Designing a nanobody against a Pseudomonas OST-HTH/LOTUS domain

A tryptophan, followed directly by an arginine and a histidine, marks one helix of the target, an OST-HTH/LOTUS domain-containing protein from an unclassified Pseudomonas. The sequence shown may be just one domain of it.

Target sequence: MCCCLREAETKLAEGGWTRLEASIRWIGGTYPEQTPKRYGCSSWRHVLHESRQFEIRKFQADNERTAVWYRSKVS

The binder is a 124-residue nanobody, numbered sequentially along its chain, that begins without a reliable pose on the target.

Starting sequence: DVQLVESGGGLVHPGGSLRLSCAASGRTFSTDTMGWFRQAPGKDREFVAAIITYDGETYYADSVQGRFTISRDNDKNSVYLQMNSLKPEDTAVYYCAAGSADLLGESVGDYDYWGRGTQVTVSS

All structures and outcomes here are computed predictions, untested by experiment. Each trial edits the best design so far, called the parent sequence. Edited positions always belong to the binder.

1. What does D102W do in CDR3, where the original aspartate has no known contacts? The predicted effect is negative, and the parent sequence stays. The variant also lacks a reliable pose, so contacts cannot explain the result of trading a small acid for a large aromatic ring.

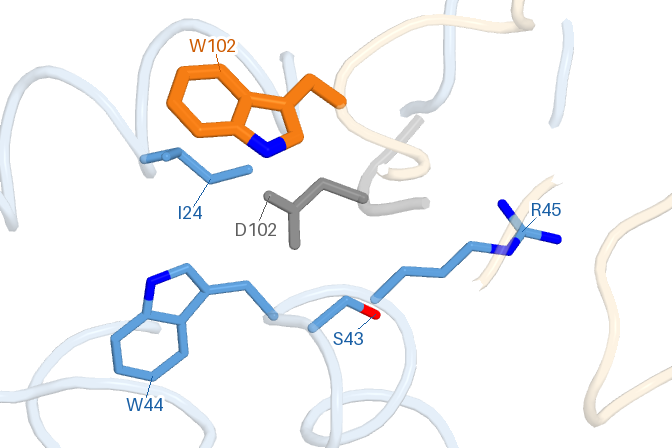
D102W is shown near target I24, S43, W44 and R45, with the old side chain gray, the new one orange and target residues blue. The close-ups each come from a single predicted structure, whose polar contacts are dashed; only those that persist from model to model count as bonds in the text.

2. How does S30V/Y54D fare, changing a CDR1 serine and a CDR2 tyrosine whose partners are likewise unknown? The pair has a negative predicted effect and is dropped. The binder still has no settled placement, and the added valine cannot be judged separately from the lost ring and new charge.

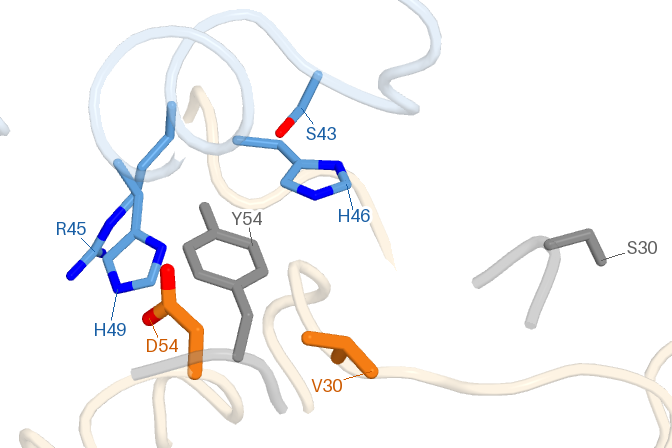
S30V/Y54D is shown with target S43, R45, H46 and H49.

3. What follows from L104T, which replaces a CDR3 leucine that has no established contacts? The predicted effect is positive, and this becomes the parent sequence. The binder now adopts a credible pose, with T104 grazing target T66 and V68. A smaller, more polar residue may let the loop settle beside the target's strand, though such light contact is only a partial explanation.

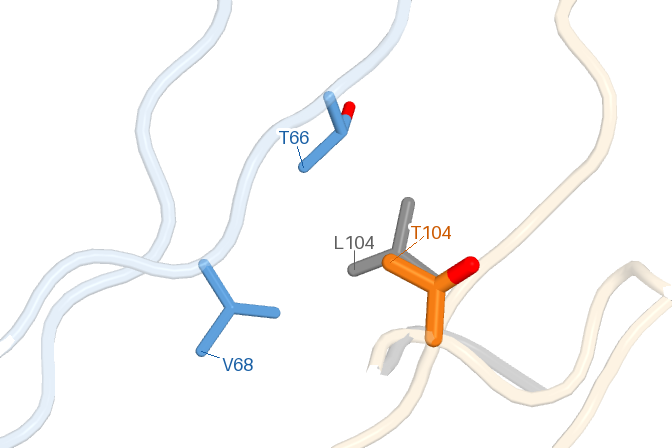
L104T is shown with target T66 and V68.

4. In CDR2, binder D55 forms a salt bridge with target R45 and rests against H49, while L103 in CDR3 lies against target L20 and E21. What happens with D55S/L103G? The predicted effect is strongly negative, so the edits are discarded. The pose becomes unreliable. Glycine removes a hydrophobic side chain and loosens the loop, a plausible cause, but this trial cannot separate it from the loss of the acid.

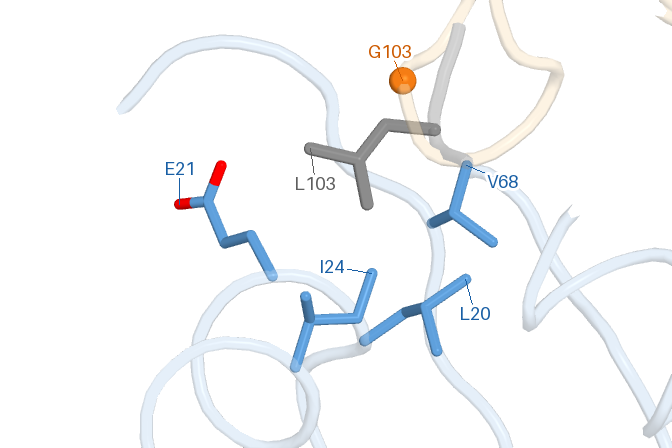
L103G is shown with target L20, E21, I24 and V68.

5. What if L103Y alone replaces the leucine that meets target L20 and E21? The predicted effect is about neutral, leaving the parent sequence in place. Y103 only brushes target E21, R45 and V68. Binder D32 gains packing on target S42, and binder A101 gains packing and a backbone hydrogen bond with target R45. Meanwhile, binder I52 loses its packing on R45, and binder Y54 loses hydrogen bonds to R45 and the target's H46 backbone. These gains and losses seem to cancel.

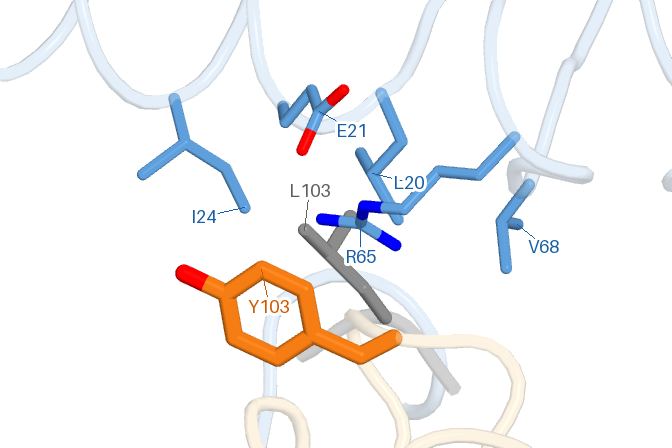
L103Y is shown with target L20, E21, I24, R65 and V68.

6. Binder D32, in CDR1, hydrogen-bonds to target S42 and S43. How does D32H/L103E perform, altering both this residue and the leucine beside target L20 and E21? A large negative effect is predicted, and the pair is set aside. No dependable pose remains. Histidine may fit the two serines poorly, and the new glutamate may be repelled by E21. Either could account for the result.

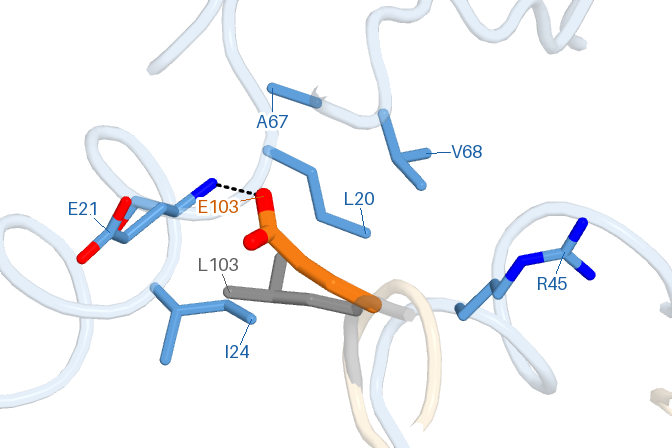
L103E is shown with target L20, E21, I24, R45, A67 and V68.

7. What comes of D32A/T58D, which changes the partner of target S42 and S43 along with a CDR2 threonine whose backbone hydrogen-bonds to target K58? The predicted effect is sharply negative, and neither edit is kept. The binder's placement is again uncertain. Alanine's side chain cannot bond to the serines, and both variants lacking D32 lose the pose. That suggests the aspartate matters, although each variant carries a second edit.

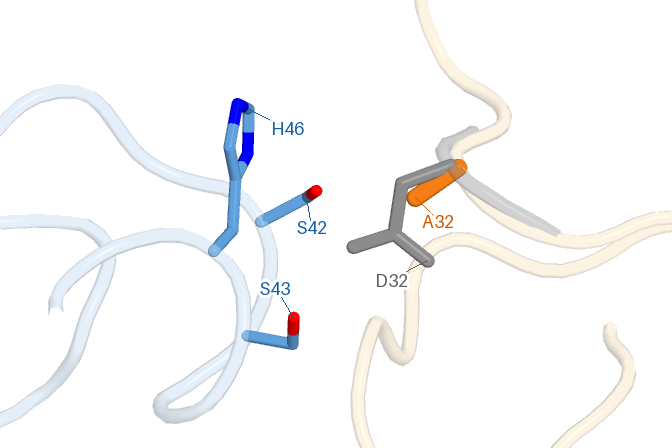
D32A, with the variant laid onto the earlier design's pose, is shown beside target S42, S43 and H46.

8. Taken alone, what does D55W do to the position that pairs with target R45 and leans on H49? Its predicted effect is heavily negative, so the parent sequence stands. There is no trustworthy pose to inspect. Tryptophan cannot form the salt bridge, and its bulk may well crowd the target's helix.

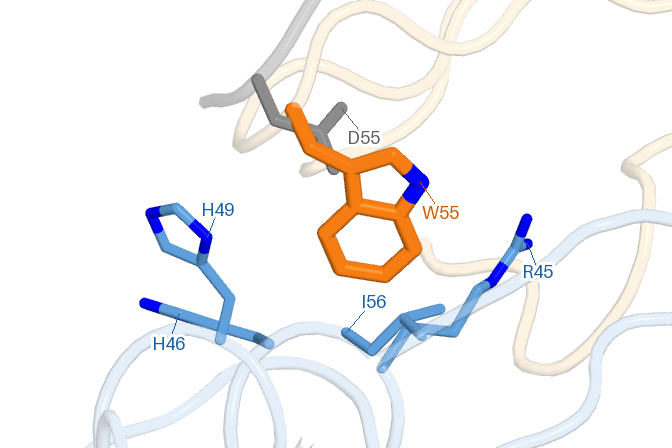
D55W is shown with target R45, H46, H49 and I56.

9. How does L103I fare, swapping the leucine against target L20 and E21 for its isomer? The predicted effect is negative by a wide margin, and the edit is dropped. The pose is lost even though size and hydrophobicity are preserved. Isoleucine branches right next to the backbone, whereas leucine and the tolerated tyrosine branch farther out, so the loop may be sensitive to shape here.

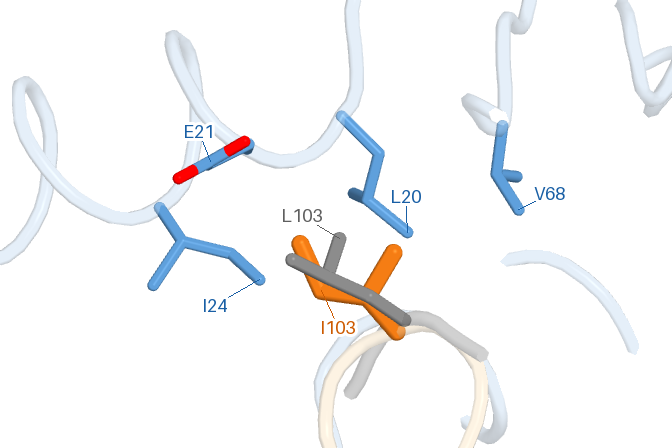
L103I is shown with target L20, E21, I24 and V68.

10. Binder S100, in CDR3, sits against target S42. What does the extra methyl group of S100T bring? It brings a negative predicted effect and is not retained. T100 still meets S42, but three hydrogen bonds disappear: binder D32 to target S43, the binder's A101 backbone to S43, and binder D102 to the target's W44 backbone. The methyl probably nudges these neighbors out of alignment.

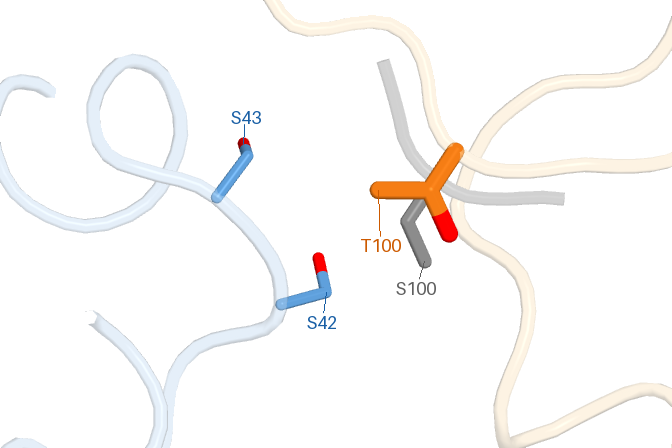
S100T is shown with target S42 and S43.

11. Binder D55 pairs with target R45 and touches H49, and E106 in CDR3 packs and forms a salt bridge with target R65. What is the result of D55S/E106Y? The predicted effect is positive, and both edits enter the parent sequence. S55 barely reaches H49, while Y106 lies against target K58 and T66. Binder E57 switches its salt bridge from target K58 to R45. Binder D32 and A101 gain packing on target S42 and R45 respectively, though binder I52 loses its packing on R45 and Y54 its hydrogen bond to it. E57 seems to take over the role of D55, and a ring suits the lysine's long hydrocarbon stem, but neither edit can be credited alone.

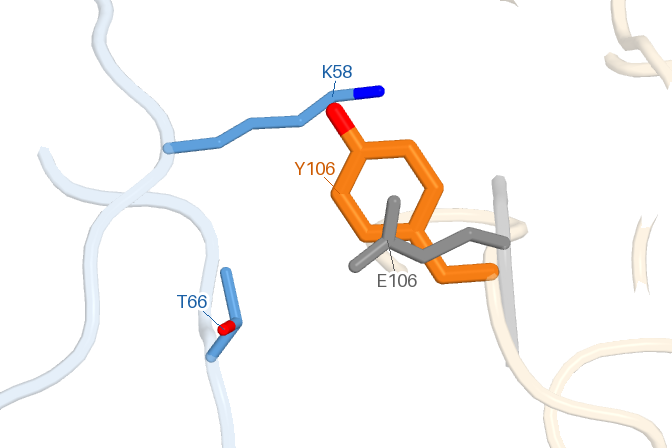
E106Y, with the old binder laid onto the new pose, is shown beside target K58 and T66.

12. With binder S55 only skimming target H49, what does S55L do? The predicted effect is strongly negative, and serine stays. L55 does pack against H49, but binder Y59 loses a hydrogen bond to target R45. That alone hardly explains so large a drop. Together with the tryptophan result, it suggests that this position suits small polar residues better than bulky hydrophobic ones.

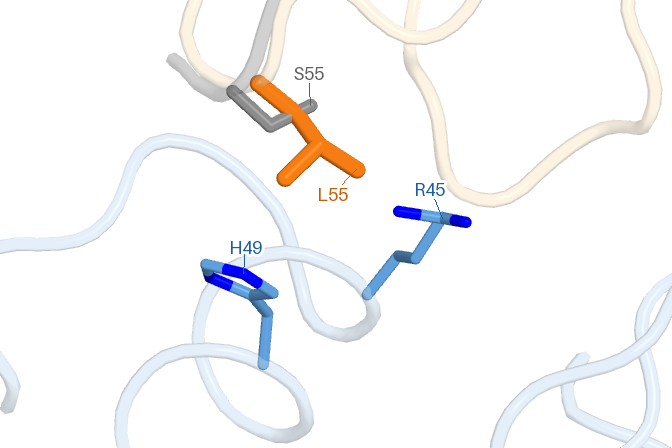
S55L is shown with target R45 and H49.

13. Binder D102 nestles against target L20, I24 and W44 and hydrogen-bonds to the backbone of W44 and R45. Binder T104 now contacts target K58, T66 and A67, with a backbone hydrogen bond to K58. How does D102A/T104S fare? The pair is discarded, its predicted effect being severely negative. The binder no longer holds a reliable pose. Aspartate is well suited to accepting bonds from backbone NH groups at the start of a helix, which alanine's side chain cannot do. The methyl lost from T104 may also contribute.

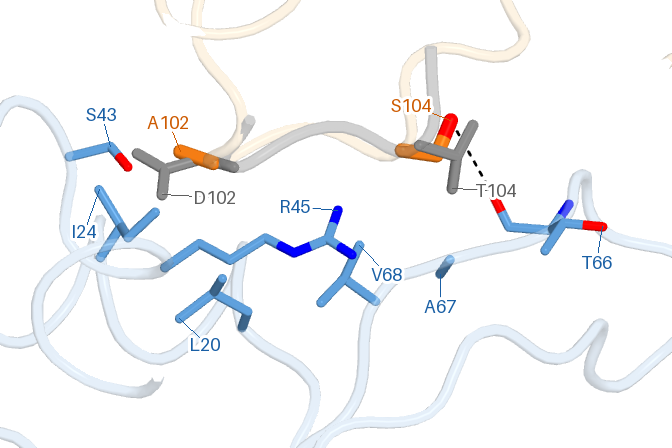
D102A/T104S is shown with target L20, I24, S43, R45, T66, A67 and V68.

14. What does S30K change, given that this CDR1 serine just grazes target S42? The predicted effect is negligible, and the parent sequence is retained. K30 makes the same faint contact. The position probably lies at the rim of the interface, where a long charged side chain can point into solvent.

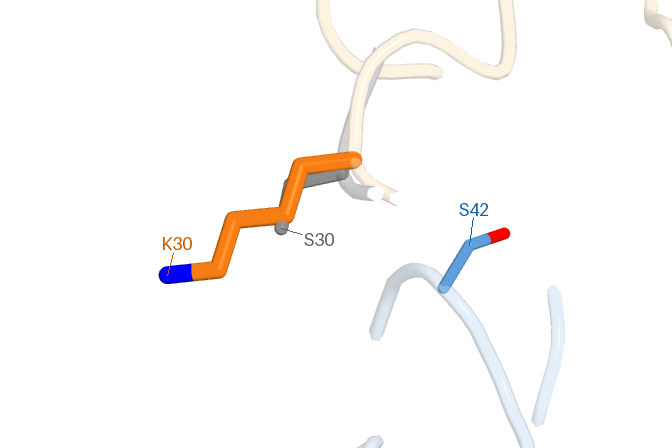
S30K is shown with target S42.

15. Binder I52, in CDR2, is now barely in contact with target R45. What happens with I52Y? A positive effect is predicted, and the edit joins the parent sequence. Y52 packs on R45 and hydrogen-bonds to both R45 and target K58. Binder Y54 regains its hydrogen bond to R45, and binder S55 settles against target H49. In exchange, binder Y59 loses its bond to R45 and its packing on K58, and binder D102 loses its packing on target L20. Tyrosine likely helps by offering these basic residues both a flat ring and a hydroxyl.

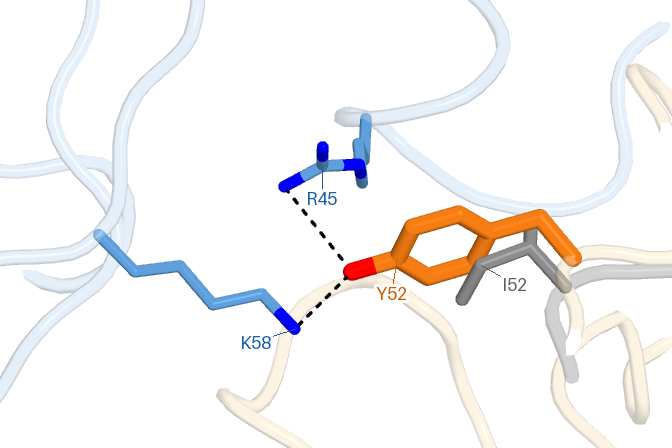
I52Y is shown with target R45 and K58.

16. Binder Y54 hydrogen-bonds to target R45 and rests on H46 and H49. What does removing its hydroxyl with Y54F do? The predicted effect is essentially nil, so tyrosine stays. F54 gives up the hydrogen bond but packs against R45, H46 and H49. The ring appears to matter more than the hydroxyl.

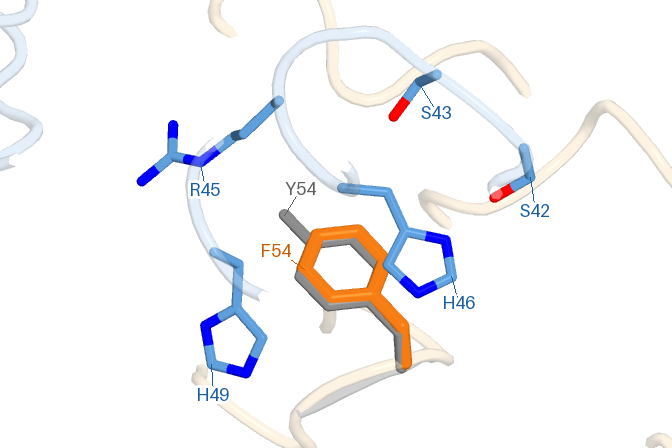
Y54F is shown with target S42, S43, R45, H46 and H49.

The best design overall comes from trial 15 and carries I52Y/D55S/L104T/E106Y. It is predicted to be far better than the start, with a confidently modelled interface.

Final sequence: DVQLVESGGGLVHPGGSLRLSCAASGRTFSTDTMGWFRQAPGKDREFVAAIYTYSGETYYADSVQGRFTISRDNDKNSVYLQMNSLKPEDTAVYYCAAGSADLTGYSVGDYDYWGRGTQVTVSS

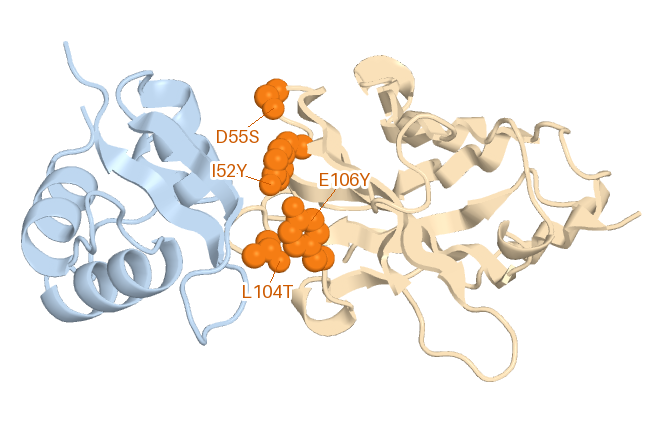
The final complex is shown with the target pale blue, the binder pale orange and the side chains that differ from the start as orange spheres.

The predictions favor a binder that surrounds target R45. Tyrosine at binder position 52 bridges R45 and target K58, the acid E57 supplies a salt bridge, and A101 adds packing. An aromatic ring at binder position 54, either tyrosine or phenylalanine, covers target H46 and H49.

They also favor keeping two aspartates, though the evidence comes largely from paired edits: binder D32 for target S42 and S43, and binder D102 for the backbone of target W44 and R45. Around target K58, T66 and A67, the preferred binder residues are threonine at 104 and tyrosine at 106, the latter tested only alongside serine at 55. Binder position 103 accepts leucine or tyrosine, and position 30 accepts serine or lysine.

The changes to avoid, according to the predictions, are bulky hydrophobic residues at binder position 55, threonine at 100, tryptophan at 102 and isoleucine at 103. Glycine and glutamate at 103 are also suspect, although each was tried only with another edit.